# Mutating a nanobody against a fibronectin type-III domain

The target was a fibronectin type-III domain-containing protein from *Caldanaerobacter subterraneus* subsp. *tengcongensis*: MTVPDEPVGFWVESIPGNDHTLLLTWSETKGAKYYEIYLVSDSTYKFIASTDKLEYYVTNLSPNTKYTFALIAVNELGPSNFVTASSTTDRGGHHHHHH

The starting binder was a 126-residue nanobody: QVQLQESGGGLVMTGGSLRLSCAVSGRADYIKVYAWFRQAPGKEREFVSGMDSDDGRTYSADSVKDRFTISRDKTKNTVYLQMNSLKPEDTAVYYCAASYLKGSDSIYEEDLYSYWGQGTQVTVSS

A model of the two together, with the target as the first chain:
Amino acid sequence: MTVPDEPVGFWVESIPGNDHTLLLTWSETKGAKYYEIYLVSDSTYKFIASTDKLEYYVTNLSPNTKYTFALIAVNELGPSNFVTASSTTDRGGHHHHHH
Amino acid sequence: QVQLQESGGGLVMTGGSLRLSCAVSGRADYIKVYAWFRQAPGKEREFVSGMDSDDGRTYSADSVKDRFTISRDKTKNTVYLQMNSLKPEDTAVYYCAASYLKGSDSIYEEDLYSYWGQGTQVTVSS
Repeated sequence: MTVPDEPVGFWVESIPGNDHTLLLTWSETKGAKYYEIYLVSDSTYKFIASTDKLEYYVTNLSPNTKYTFALIAVNELGPSNFVTASSTTDRGGHHHHHH
Repeated sequence: QVQLQESGGGLVMTGGSLRLSCAVSGRADYIKVYAWFRQAPGKEREFVSGMDSDDGRTYSADSVKDRFTISRDKTKNTVYLQMNSLKPEDTAVYYCAASYLKGSDSIYEEDLYSYWGQGTQVTVSS
């Protein structure tokens, strides 16, 4: 038994009409018991959540702002290597928009 | 899964010393950073001391840097906080924390850490 494989299919998607939320999705990872999600900012990491699901909504974000996230898969032996993905929240302010 | 258990807290007189222990269960080889935080009554939890597990470099809050020392015994899988010259303002619940990730300056931030112990009370009396 080894640590989980590196996650694949990690995507971050904006949500039209919702300028404060991004949707994170990924594929089921061989060997994983759960996943840890971090917000990445230059050289810092902020823990967001652990989940056994394959998706997560990150809320309370700023509009029209690029965010980068890191994802690791974890089991009893430890973590996988992490992967990153980025997206930009929908435009905010006084606008109503679809993109 | 990593689990952390603090011990060694108690009552101590001003000027005294105390050593806290944090037993780490599970595979510690992948942990990149360990830290101690503390929370005094009515205050927010604050960083005390941290260690980069790769190179052993340590970091401490200014208020404790000449008095407290973080260390690790790899054979016992235990992290320590040696506290010397204790003052009443050091009274707090002390927490051990760990993360699989690290980055510049993130070691000071409590939101880096995904694994936490239950805490151990330290009370420093006059």

The site spanned the target's strand residues Y34, E36, Y38, Y45, K46, F47, I72 and V74, along with V3, S43, T44, E76 through P79, and F82 in its loops. The nanobody's CDR1 rested on target V3, L77 and P79, while CDR3 covered most of the rest. Numbering runs sequentially along each chain, with no antibody scheme.

Every structure and outcome here was computed by prediction, and none was measured in an assay. Each variant was compared with the parent sequence, meaning the best design up to that point.

## G103->F

G103, in the binder's CDR3, only grazed target S43 and Y45. Replacing it with phenylalanine was predicted to destabilize the complex severely, and no reliable pose emerged. The loop may need glycine's flexibility here, or may lack room for a ring.

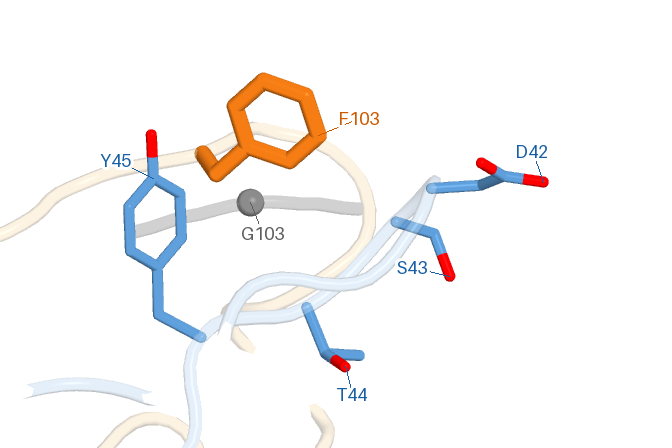
G103->F near target D42, S43, T44 and Y45, with the old side chain in gray, the new one in orange and target residues in blue. Throughout, dashed lines are the polar contacts of just the one model drawn; a bond that most other predictions lack is treated as absent in the text.

## S99->Y and Y100->G

In CDR3, S99 brushed target Y38, while Y100 lay against target I72, V74 and P79. The double mutant ranked far lower and could not be placed with confidence. Losing a ring from that hydrophobic patch was a plausible cause, but so was crowding at position 99, and this variant could not separate them.

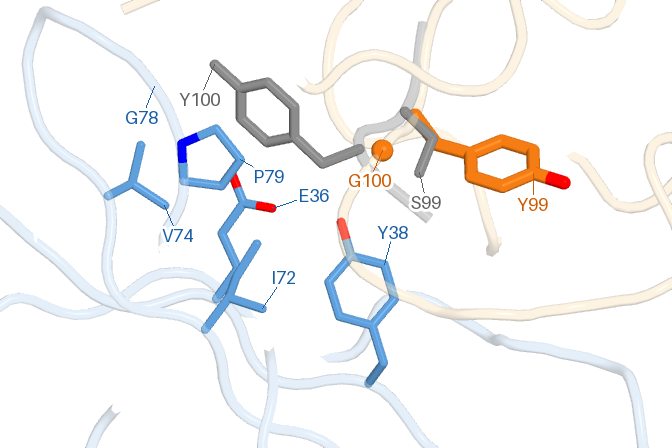
S99->Y and Y100->G laid onto the parent's pose, with target E36, Y38, I72, V74, G78 and P79.

## L112->F

The binder's L112, further along CDR3, packed against target Y45. With phenylalanine there, the modelled interaction got stronger, and this variant became the parent sequence. F112 kept the same partner, and binder S106 gained a hydrogen bond to the backbone of target Y45. An aromatic ring may fit that tyrosine better and help settle the nearby loop.

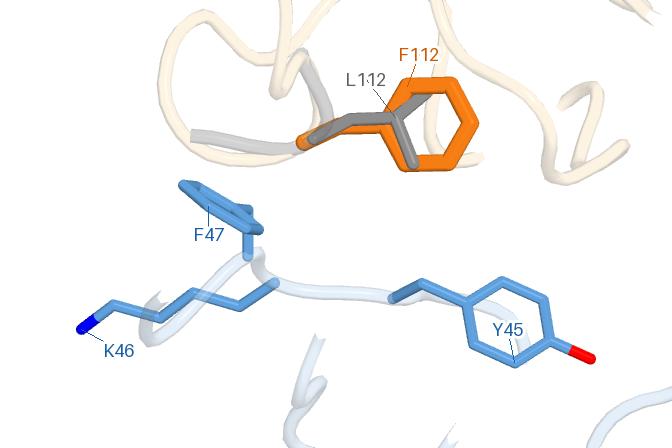
L112->F beside target Y45, K46 and F47.

## S114->A

S114 in CDR3 hydrogen-bonded to target Y38 and leaned on target F47. Trimming it to alanine was predicted to be helpful, so the mutation was carried forward. A114 gave up the hydrogen bond but stayed against F47. A small nonpolar group probably suited this aromatic surface better than a hydroxyl, which must shed water to be buried.

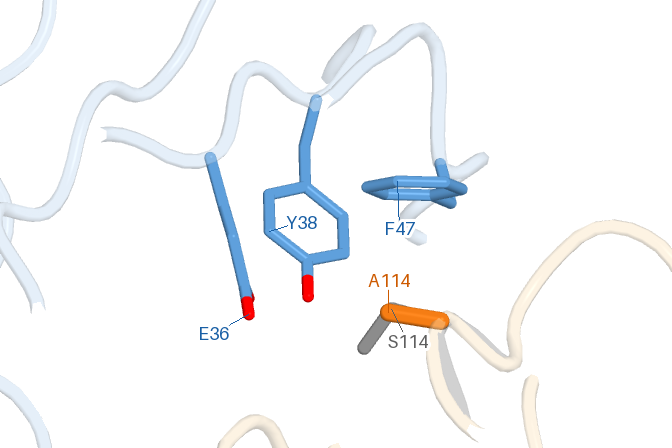
S114->A with target E36, Y38 and F47.

## A114->R

Next, the binder's new A114, resting on target F47, became arginine. The variant ranked much lower, with no trustworthy binding geometry, and the alanine stayed. A long, charged side chain probably could not fit where a methyl group had sat.

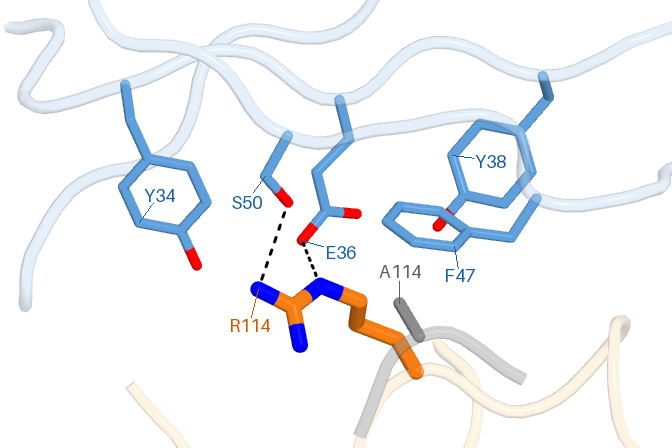
A114->R among target Y34, E36, Y38, F47 and S50.

## S104->V

S104 in CDR3 had begun with a backbone hydrogen bond to target S43, but had no consistent contact in the current parent. Valine was predicted to be harmless, offered no gain and was not kept. V104 packed on S43 and restored the backbone bond, which suggested that these contacts added little overall.

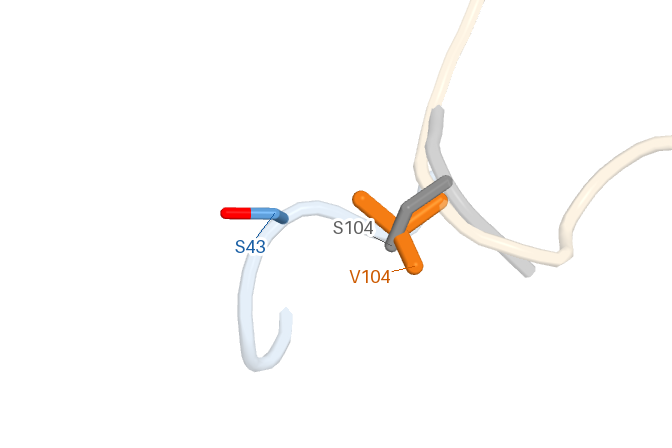
S104->V next to target S43.

## E109->S

E109, also in CDR3, made no lasting contact with the target. Serine left the ranking about the same, and the parent was retained. S109 stayed clear of the target too, although binder D111 lost a salt bridge to target K46. That charge pair was apparently dispensable, as exposed ones often are.

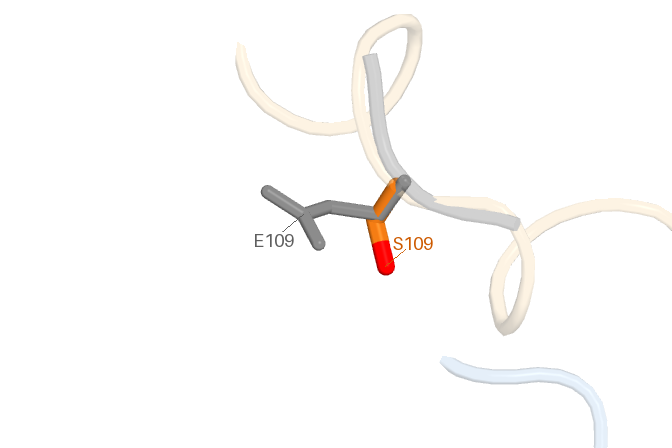
E109->S, with no target residue close enough to draw.

## V33->A and Y34->F

Neither V33 nor Y34 of the binder's CDR1 touched the target steadily. Together, the two mutations were predicted to stabilize the complex, and both entered the parent sequence. A33 and F34 also stayed off the target, so contacts did not explain the gain. An effect on the nanobody's own loop packing was possible, but neither mutation could be credited alone.

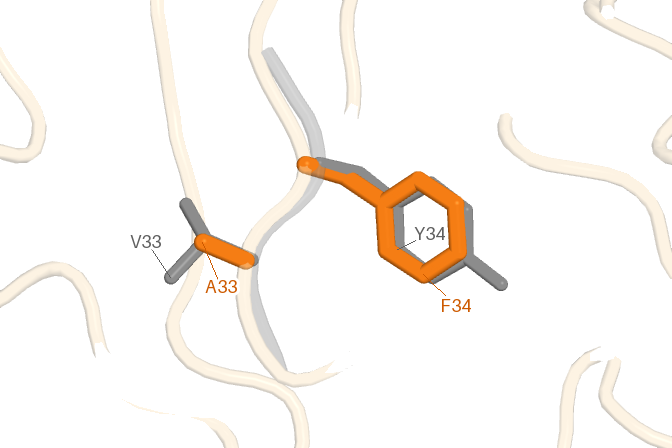
The binder's V33->A and Y34->F, with no target residue near enough to show.

## Y100->D

By now, the binder's Y100 covered target I72, V74, G78 and P79. Aspartate made the modelled interaction far weaker, left the pose uncertain and was discarded. A short, charged side chain would cover little of this nonpolar patch and be costly to bury against it.

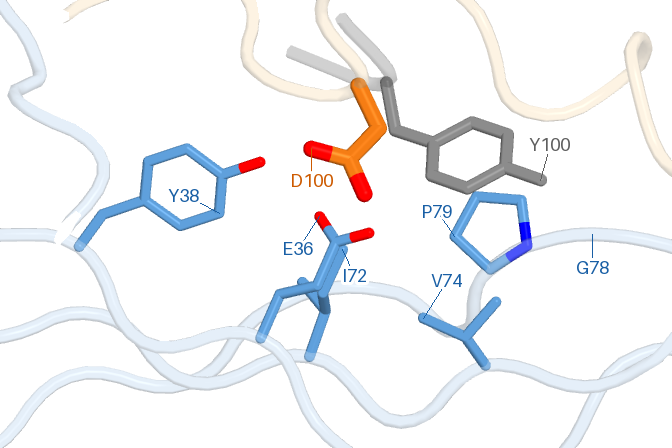
Y100->D laid onto the parent's pose, with target E36, Y38, I72, V74, G78 and P79.

## Y100->L and A114->L

This variant put leucine at two CDR3 positions: Y100, on the target's I72, V74, G78 and P79 patch, and A114, on target F47. The pair was predicted to be very harmful, and no convincing complex formed. Leucine might have been a poor substitute for the flat ring at 100, too bulky at 114, or both.

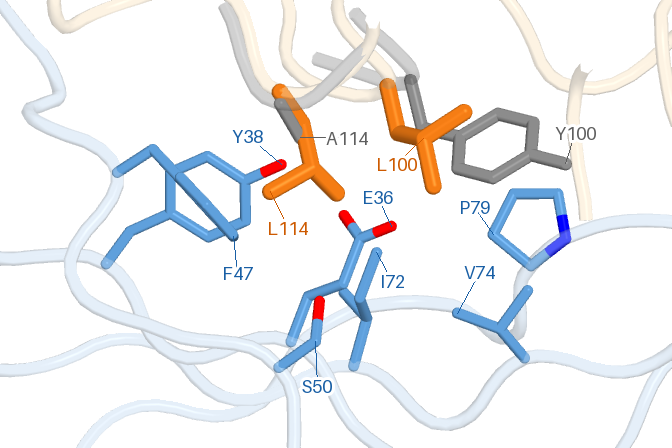
Y100->L and A114->L laid onto the parent's pose, with target E36, Y38, F47, S50, I72, V74 and P79.

## D105->E

D105 in CDR3 hydrogen-bonded to target S43. Lengthening it to glutamate made no real difference to the modelled interaction, so aspartate remained. E105 lost the bond and merely skimmed target S43 and T44, another hint that side-chain contacts with S43 mattered little.

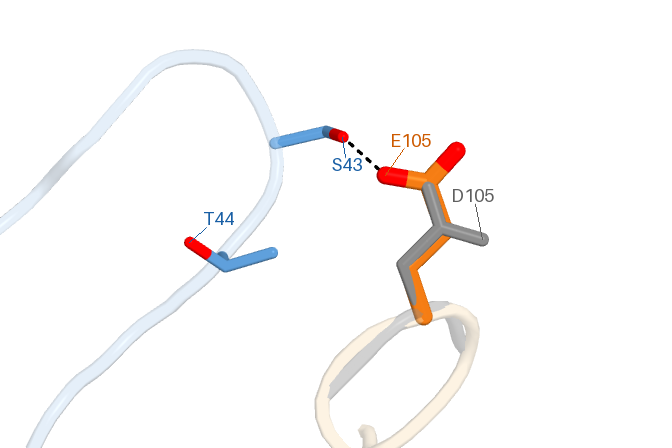
D105->E near target S43 and T44.

## S99->E and S106->D

Binder S99 lightly touched target Y38, while binder S106 packed on target T44 and hydrogen-bonded to the backbone of Y45. Making both acidic was predicted to destabilize the complex greatly, and no dependable pose was found. Burying either charge could have been costly, as could disturbing the S106 bond, but their effects were not isolated.

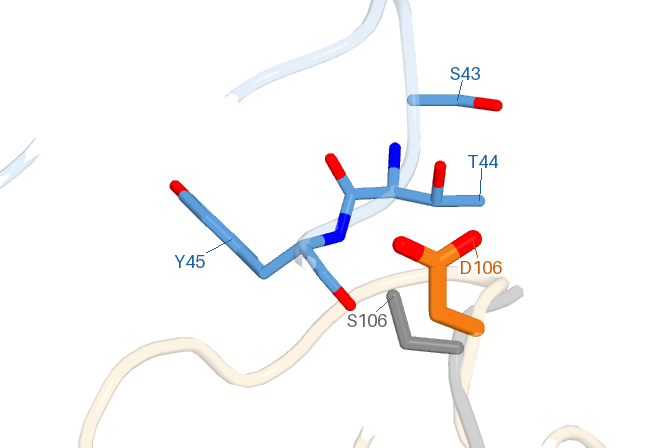
S106->D from the double mutant, laid onto the parent's pose beside target S43, T44 and Y45.

## Y115->L

Y115 in CDR3 hydrogen-bonded to target Y34 and E36 and also packed against E36. The leucine variant ranked far below the parent. L115 held no consistent contact with the target, probably because it lacked both the reach of the ring and a hydroxyl for those polar partners.

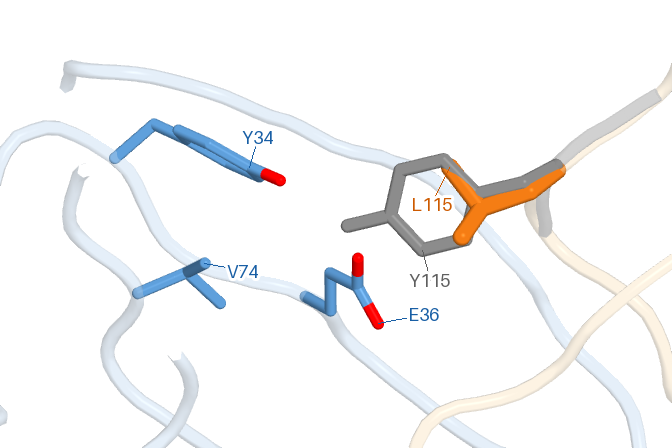
Y115->L with target Y34, E36 and V74.

## Y100->G

Here the binder's Y100, lying across target I72, V74, G78 and P79, became glycine with no accompanying mutation. The modelled interaction got much weaker, and the nanobody had no well-defined placement. Removing this side chain was therefore enough by itself, supporting the idea that the ring anchored CDR3, though glycine may also have loosened the loop.

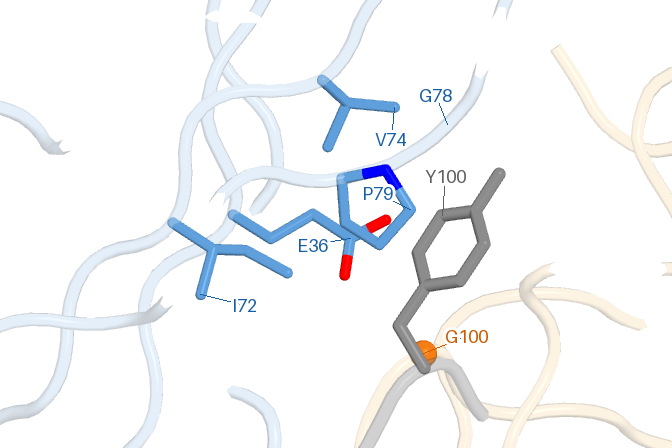
Y100->G facing target E36, I72, V74, G78 and P79.

## L101->Y

L101 in CDR3 nestled against target Y38 and Y45. Tyrosine was predicted to be highly harmful, gave no credible pose and was dropped. Although an aromatic ring had helped at position 112, the space by these target tyrosines may have been too tight for a longer, polar-tipped side chain.

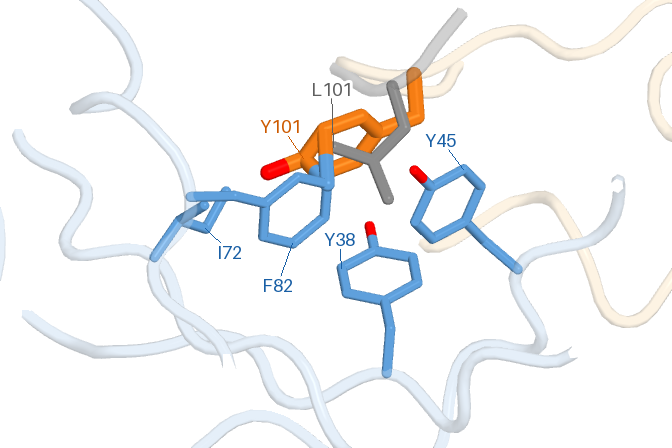
L101->Y among target Y38, Y45, I72 and F82.

## A114->S

The binder's A114, still against target F47, was changed back to serine. This variant ranked lower, and alanine was kept. S114 regained its hydrogen bond to target Y38 while still touching F47. As in the forward mutation, the bond apparently did not repay the cost of placing a polar group there.

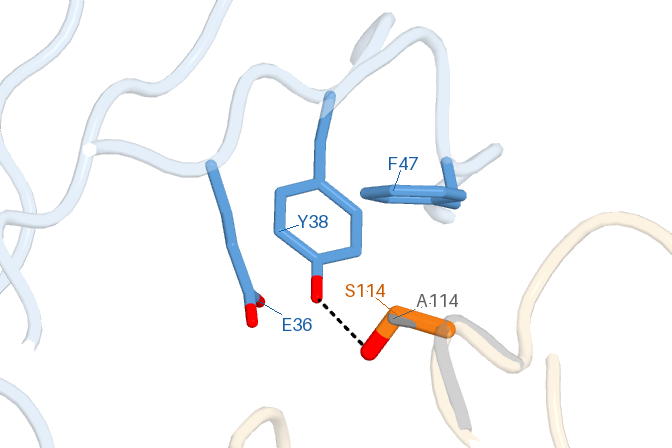
A114->S with target E36, Y38 and F47.

## The resulting design

The best design overall carried V33->A, Y34->F, L112->F and S114->A: QVQLQESGGGLVMTGGSLRLSCAVSGRADYIKAFAWFRQAPGKEREFVSGMDSDDGRTYSADSVKDRFTISRDKTKNTVYLQMNSLKPEDTAVYYCAASYLKGSDSIYEEDFYAYWGQGTQVTVSS

It ranked far higher than the starting nanobody, and its interface was predicted with confidence.

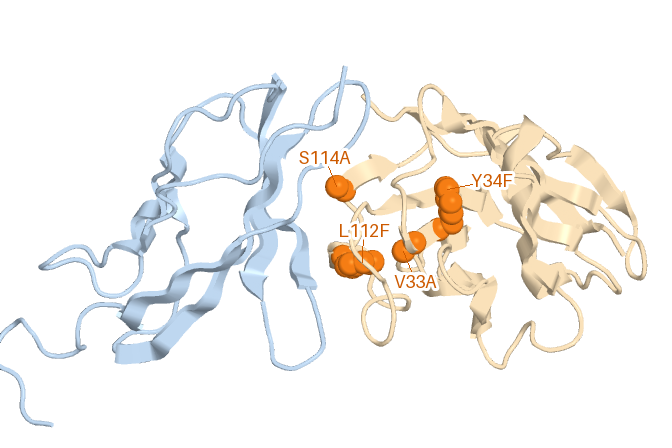
The whole final complex, with the target in pale blue, the binder in pale orange and side chains that differ from the start as orange spheres.

## What this target wants from a binder

The predictions favored an interface carried by CDR3, with a tyrosine at binder position 100 covering target I72, V74, G78 and P79, and another at 115 hydrogen-bonding to target Y34 and E36. The target's aromatic residues were best met by nonpolar side chains of particular sizes: leucine at 101 against Y38 and Y45, phenylalanine at 112 against Y45, and alanine at 114 against F47.

In CDR1, the predictions preferred A33 and F34 as a pair, away from the interface. Binder R27 and Y30 rested on the target's L77 loop, and binder D111 made a backbone hydrogen bond to target F47, but these positions were never varied. Positions 104, 105 and 109 each tolerated the substitution tried, without benefit.

The models argued against glycine or aspartate at 100, leucine at 115, added bulk at 101 or 103, arginine or serine at 114, and acidic residues at 99 and 106 together. Gaining a hydrogen bond was no guarantee of a stronger predicted interaction, and on this surface, size and nonpolar fit often seemed to count for more.